# Mutating a minibinder against a Pseudomonas DUF1330 protein

The target is a DUF1330 domain-containing protein from Pseudomonas, and the sequence here may be one domain of it. Its binding site is a helical surface of charged, polar and hydrophobic side chains, together with neighbouring strands and loops.

Target sequence: MKKWVTGSVAAITFTFAGLCLAQGPTPHGYMIANYQINDQATFQRYMEAAGPLAPKYGGKVIVFNLNATAVEGKPKSVMAIAEFPSLADAQRFYNSPEYTAAKKLRMAATEGSVVITEGYVPAAQ

Starting minibinder, 86 residues: NEEEILEEFIKQVIKIVKQFPKNLKRITKEFIEKVKEAGGSPESVKEAIDHFLYSYNLALLLFQSQMRQELEKYEEELEEEEEEQQ

Predicted starting complex, target first:
């Protein structure tokens, strides 16, 4: 008398297989900046140093507007967004020795905020 | 009070216009130094030219942005002055 519960094992197997197959695409990483420039000469030196670095980490600037239109609230005049292949790539760029040096110029020249965040990948495709 | 608003605008424009050639002079000096350090390597000279053109375009973009910001401030201050007279 050797009856085994085939249904219970199959259900567990499908559950694990389904979980493994549920992984979606890797979201992009974003560096999002909104600030005002208080020292134009120093800010230019920042861009001269930082601009060539982003492509080395797969980054590309998709928004760069020095006179962004405020439609609500009191945002600063500069809006800049760099897109990276992943959050990890954006973090590697930001923490790189070369950007760490360049960042000092930006922080001295500007007032505002810089955020690194993961992009949104909707579940429904 | 419109005269004072105009005088402040002119003062800021003069400051911006005087700063722009100083920025270009620095960029040009750094470019020449980079070319001299390259020792004639065509790849290093091309890299220096590309960086110079990038820096020059940045200088122009920032100059245009500063001028737009001053014009917007001037227009806003005039509008506020007109509203106060009503």
């Amino acid at each position: 008398m050797k009856k085994w519960v085939t249904g219970s094992v199959a259900a567990i197997t499908f559950t694990f297989a389904g979980l493994c197959l549920a992984q979606g695409p890797t979201p992009h990483g974003y560096m999002i900046a909104n600030y005002q420039i208080n020292d134009q000469a120093t800010f230019q030196r920042y861009m001269e140093a930082a601009g060539p670095l982003a492509p080395k980490y797969g980054g590309k600037v998709i928004v760069f507007n020095l006179n962004a239109t405020a439609v609500e609230g009191k945002p600063k005049s500069v809006m800049a967004i760099a897109e990276f292949p992943s959050l990890a790539d954006a973090q590697r760029f930001y923490n790189s020795p070369e950007y760490t040096a360049a960042k000092k110029l930006r922080m001295a020249a500007t007032e505002g905020s810089v955020v690194i965040t993961e992009g949104y990948v909707p579940a429904a495709q | 009070n419109e005269e004072e608003i105009l005088e402040e605008f002119i003062k800021q424009v003069i400051k911006i216009v005087k700063q722009f050639p100083k920025n270009l002079k620095r960029i040009t000096k750094e470019f020449i130094e980079k070319v001299k350090e390259a020792g004639g390597s065509p790849e290093s000279v091309k890299e220096a030219i590309d960086h110079f053109l990038y820096s020059y375009n940045l200088a122009l973009l920032l100059f245009q942005s500063q001028m737009r910001q001053e014009l917007e401030k001037y227009e806003e201050e005039l509008e506020e002055e007109e509203e106060e007279q009503q």

The binder's first helix meets the target's Q44, R45 and E48, while its second runs across the site from target E48 to the loop at L66 and N67. All structures and binding outcomes here come from computation, not measurement. Each mutant is built on, and compared with, the best design so far, called the parent sequence.

1. Is the I27R, L61V and S65T mutant a better binder than the parent sequence? No, it is predicted to be far poorer, with no reliable placement on the target. In the parent, L61 rests on target F64 and L66, S65 hydrogen-bonds to target N67, and I27 only grazes the site. A shorter valine may fall short of that hydrophobic patch, but the three effects cannot be separated.

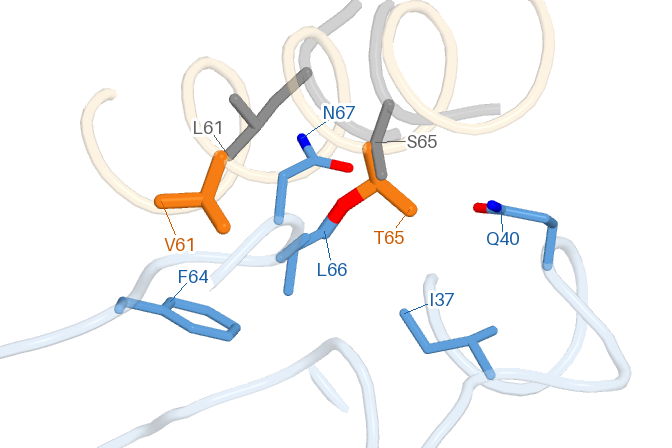
Binder mutations S65T and L61V, with old side chains in gray, new ones in orange, and target residues including F64, L66 and N67 in blue. Each close-up shows one of several predicted models, with close polar atoms joined by dashes; some don't hold up in repeat predictions, and the text doesn't count them.

2. Do Y54N, L61F and L62K help or hurt binding? They hurt predicted binding badly, leaving no convincing complex. The parent's Y54 lies against target M47 and hydrogen-bonds to its backbone, while L62 nestles among target Q40, F43, Q44 and L66. Losing the tyrosine ring and putting a charge beside hydrophobic residues are both plausible costs.

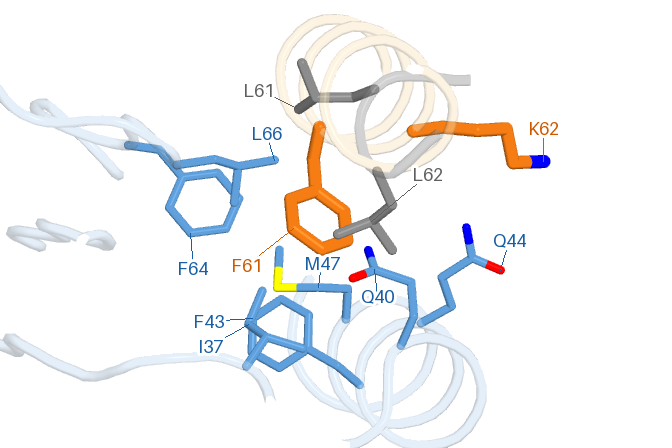
Binder mutations L61F and L62K near target F43, Q44, F64 and L66.

3. Is L62I enhancing, neutral or detrimental for affinity? It is predicted to be about neutral, so leucine stays. Isoleucine keeps the contacts with target Q40, F43 and Q44 but no longer reaches L66. Other contacts shift too, yet a hydrophobic side chain of the same size seems an adequate substitute.

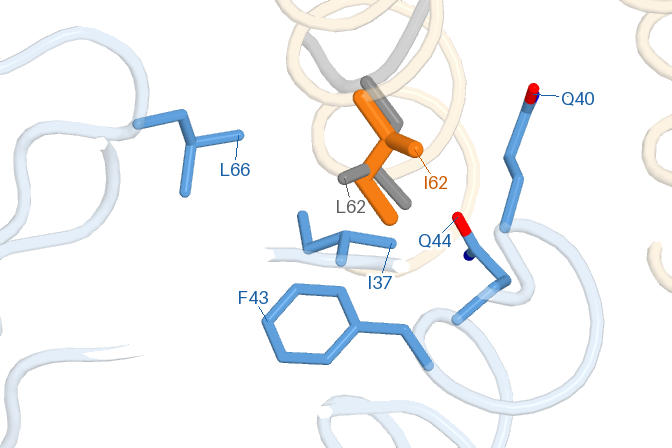
Binder mutation L62I among target Q40, F43, Q44 and L66.

4. Which way does binding move with S55K and L62S? Sharply downward in the prediction, and the binder's position becomes uncertain. The parent's small S55 sits against target E48, its backbone hydrogen-bonded to target Q44. Lysine might crowd that spot despite its complementary charge, and serine at 62 probably fills too little of leucine's space.

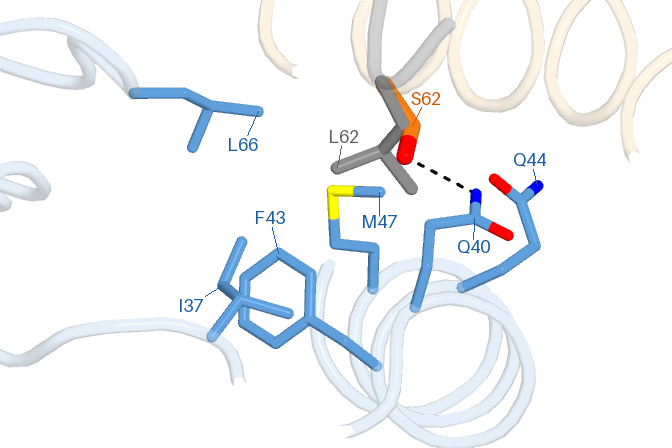
Binder mutation L62S with target Q40, F43, Q44 and M47.

5. How do I27H and L62Y alter recognition of the target? Modelled recognition worsens greatly, with no dependable binding arrangement. Binder I27 only brushes target Q44 and E48, whereas L62 has close neighbours that include target F43. A bulky tyrosine may not fit there, although the histidine could also contribute.

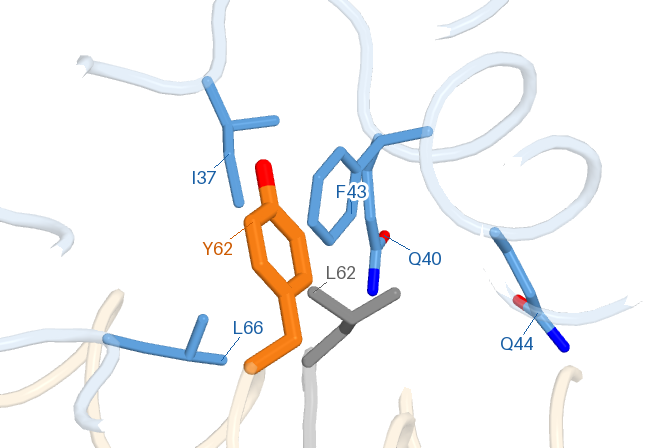
Binder mutation L62Y beside target Q40, F43, Q44 and L66.

6. Is there any binding benefit from R26P and E30Y? None: the pair is a predicted liability. The parent has salt bridges from R26 to target E48 and from E30 to target R45, and neither replacement keeps a lasting contact. Losing that charge pairing probably matters, and proline may also distort the first helix.

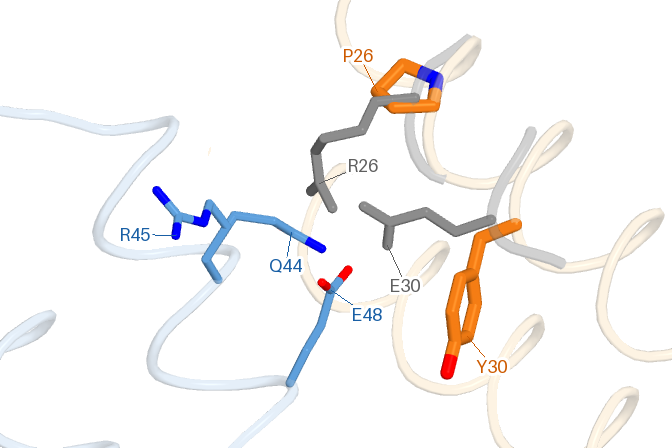
Binder mutations R26P and E30Y opposite target Q44, R45 and E48.

7. Do A59S and L71Y make a better binder? No, the mutant is predicted to be on par with the parent sequence and is not kept. Binder A59 hydrogen-bonds to target Q44 through its backbone, and serine bonds to the same partner. Position 71 makes no lasting target contact with either side chain, so the interface appears to gain little.

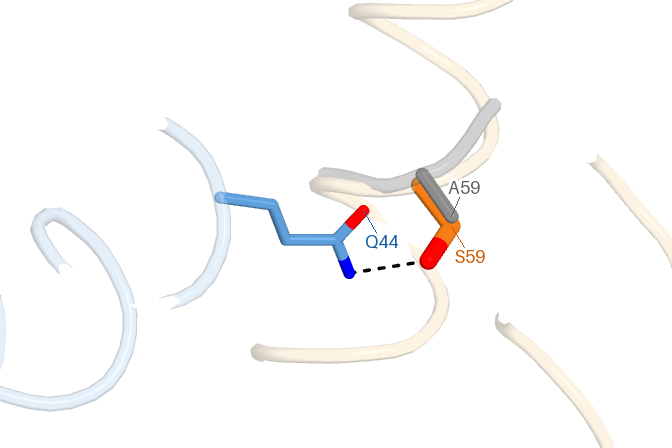
Binder mutation A59S next to target Q44.

8. Does combining A59L with L62Q help or hurt? It hurts predicted binding. The new L59 leans on target Q44, and Q62 hydrogen-bonds to that residue and the backbone of target Q40. However, binder N23 and L58 lose their contacts with Q44, and H51 leaves target E48. The new bonds may not repay those losses or the cost of taking a polar side chain out of water.

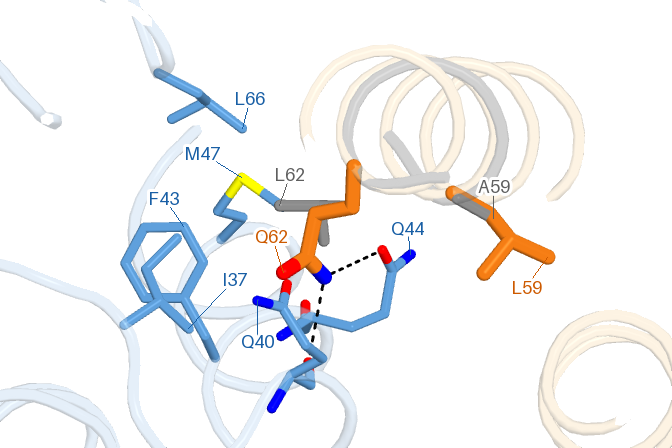
Binder mutations L62Q and A59L around target Q40, F43, Q44 and M47.

9. How should the effect of L58E and Q69M on affinity be classed? As strongly detrimental in the prediction, which yields no trustworthy complex. The parent's L58 covers target Q44 and M47, while Q69 merely skims the target's loops. Burying a negative charge against methionine is the likelier problem, though it is not tested alone.

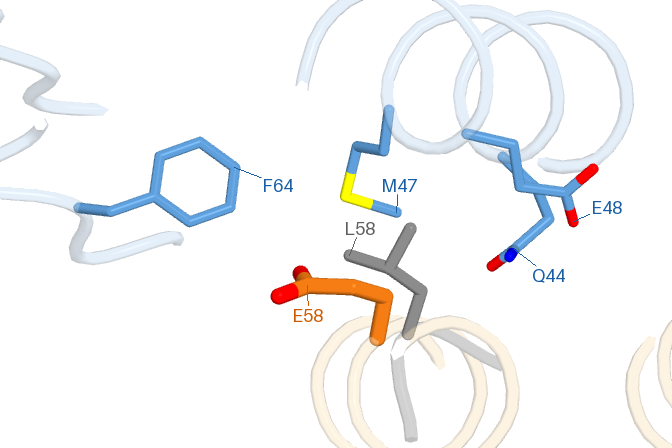
Binder mutation L58E with target Q44, M47, E48 and F64.

10. In which direction does L62T shift binding? Predicted binding goes down. Threonine still touches target Q40 but gives up F43, Q44 and L66. Since the similarly branched isoleucine is tolerated, the trouble is probably threonine's smaller size and polar hydroxyl.

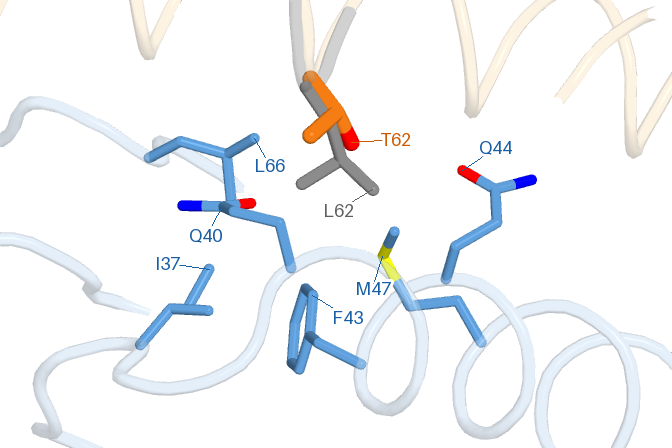
Binder mutation L62T near target Q40, F43, Q44 and L66.

11. What does R26S do to recognition? Computed recognition worsens. Arginine lies along target R45 and forms a salt bridge with target E48, while serine holds on to neither. This single mutation suggests that arginine's reach and charge are worth having, even with the positive R45 close by.

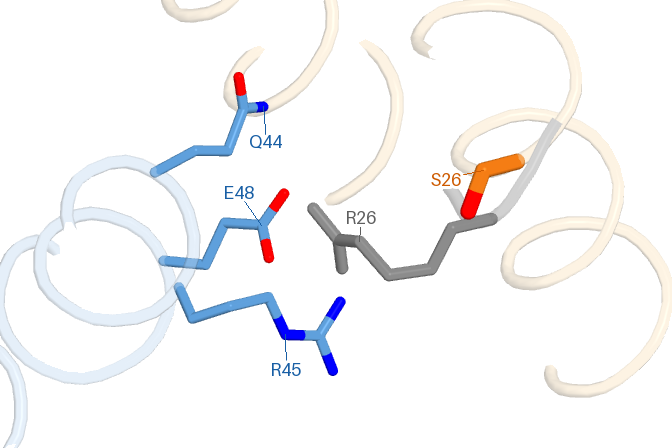
Binder mutation R26S opposite target Q44, R45 and E48.

12. Does binding gain anything from R26H, L62Y and S65L? No, they are a severe predicted liability, and the binder finds no clear seat. The mutations replace the arginine paired with target E48, the leucine against target F43 and the serine bonded to target N67. Any of these could contribute, and changing 26 or 62 alone has already proved able to set the design back.

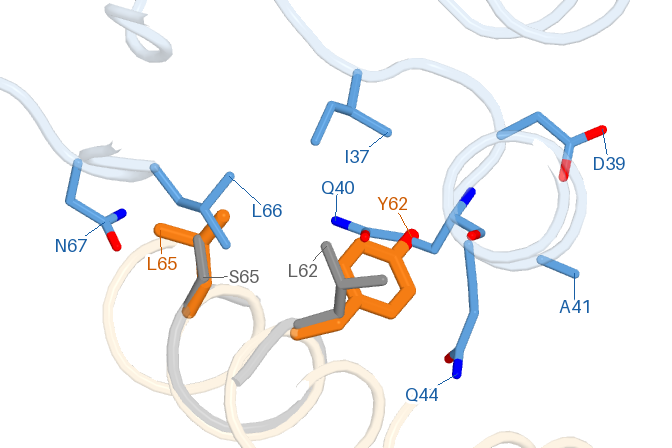
Binder mutations L62Y and S65L, overlaid on the parent's pose, with target Q40, Q44, L66 and N67.

13. Is the H51F mutant a better binder than the parent sequence? Yes, it is predicted to be better, and it becomes the new parent. Phenylalanine keeps histidine's contact with target E48 and also reaches target P52. Elsewhere, binder S55 gains a hydrogen bond to E48, and L61 slips off target L66. Proline's nonpolar ring is a good partner for an aromatic side chain, which plausibly explains the gain.

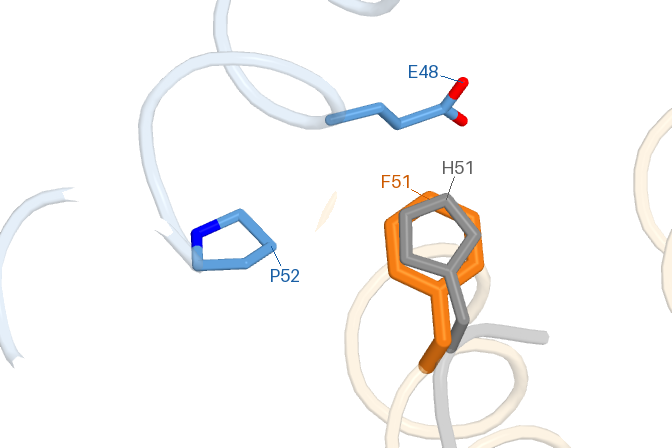
Binder mutation H51F beside target E48 and P52.

14. Do R26K and L58D help or hurt? They do great harm to predicted binding, leaving the binder's placement unresolved. Lysine preserves the positive charge at 26, but aspartate replaces a leucine that now touches target Q44, M47 and F64. As with L58E, an acid seems ill suited to this largely nonpolar patch, though a second mutation again clouds the inference.

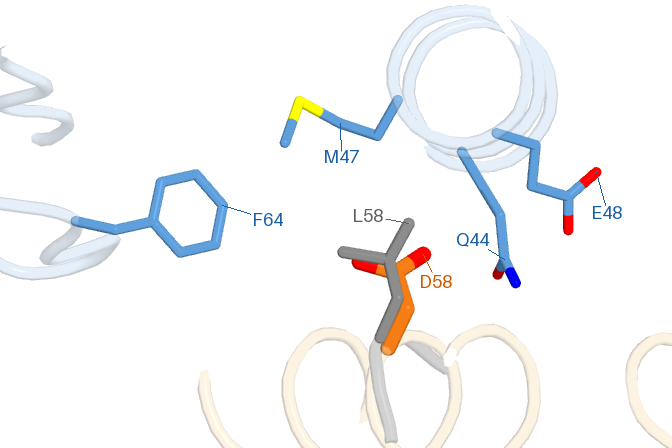
Binder mutation L58D, overlaid on the parent's pose, with target Q44, M47, E48 and F64.

15. Are N23I and L58I enhancing, neutral or detrimental? They enhance predicted affinity, and both are carried forward. Position 23 trades a hydrogen bond to target Q44 for packing against Q40, A41 and Q44, while I58 keeps leucine's partners. Binder Y54 and Q66 pick up target G51 and I37 respectively, although E30 loses its salt bridge. Broader packing may be responsible, but neither mutation can be credited alone.

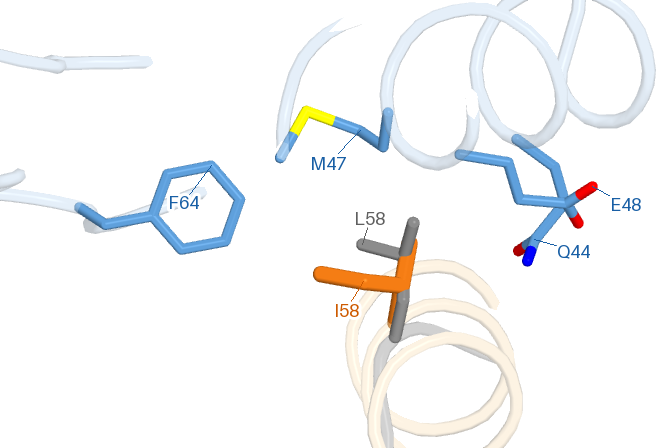
Binder mutation L58I among target Q44, M47, E48 and F64.

16. Which way do S65G, Q66M and Q69N move binding? Upward in the prediction, so all three join the parent sequence. Glycine gives up serine's contacts with target L66 but bonds to target N67 through its backbone. M66 keeps glutamine's contacts with target I37 and Q40, and N69 loses the hydrogen bond to target S77. Methionine may suit the hydrophobic I37 better, but the contacts do not clearly explain the improvement.

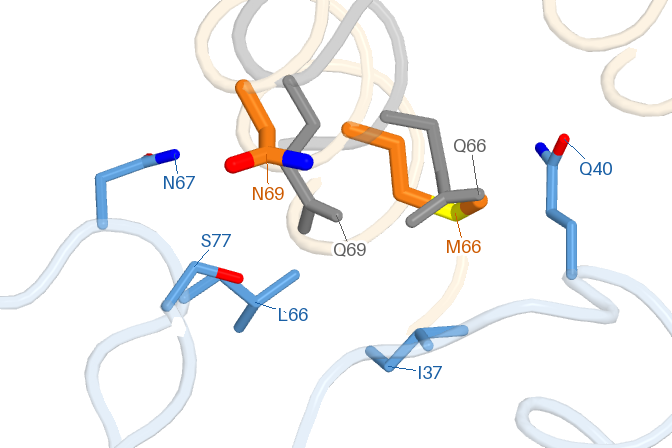
Binder mutations Q69N and Q66M near target I37, Q40, N67 and S77.

17. How do I23K, L62Q and E72Q change recognition? It is predicted to worsen greatly, with no credible docked arrangement, so the parent sequence stands. The parent's I23 rests on target Q40, A41 and Q44, and its L62 on target F43 and Q44, while E72 hardly reaches target N67. Making both hydrophobic positions polar probably undermines the packing on either side of Q44.

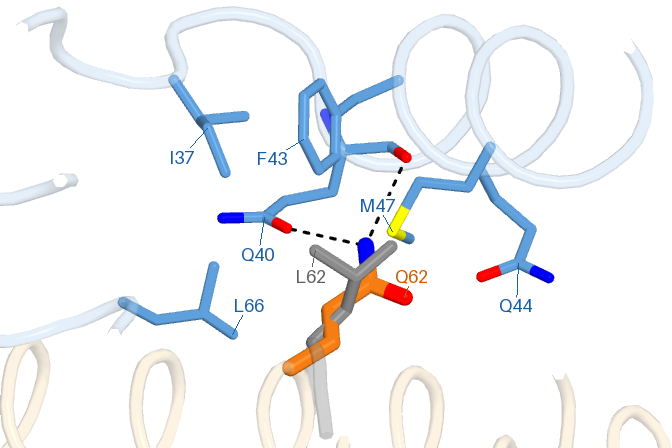
Binder mutation L62Q with target Q40, F43, Q44 and M47.

The best design overall is mutant 16, which carries N23I, H51F, L58I, S65G, Q66M and Q69N. It is predicted to bind far better than the starting design, and its interface is modelled with confidence.

Final sequence: NEEEILEEFIKQVIKIVKQFPKILKRITKEFIEKVKEAGGSPESVKEAIDFFLYSYNIALLLFQGMMRNELEKYEEELEEEEEEQQ

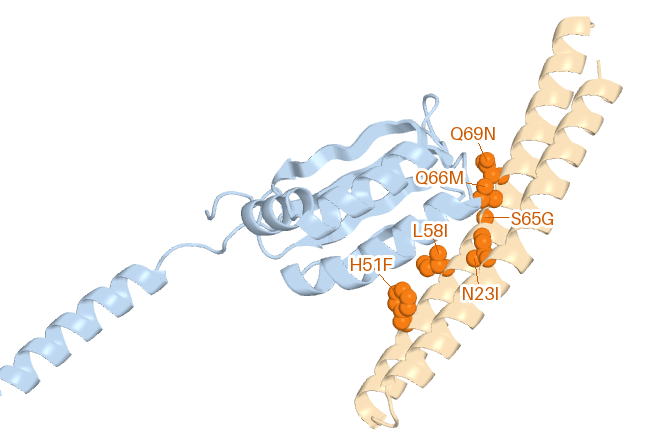
The whole final complex, with the target in pale blue, the binder in pale orange and side chains that differ from the start as orange spheres.

So what does this target want from a binder? The predictions favor hydrophobic packing around its F43, Q44 and M47, supplied by leucine or isoleucine at binder positions 58 and 62. They also favor phenylalanine at 51, against target P52, and arginine at 26, paired with target E48. Binder Y54 on target M47, L61 on target F64 and L66, and the backbones of S55 and A59 bonded to target Q44 complete the centre, though none is tested alone. Isoleucine at 23 and the trio of G65, M66 and N69 are favored only as parts of combinations.

The predictions argue against small polar residues at binder positions 26 and 62. With less certainty, because other mutations come along, they also discourage lysine, glutamine or tyrosine at 62, an acid at 58, and lysine at 23 or 55. Overall, they favor well-fitted nonpolar side chains along the target's helix, with the salt bridge to its E48 kept in place.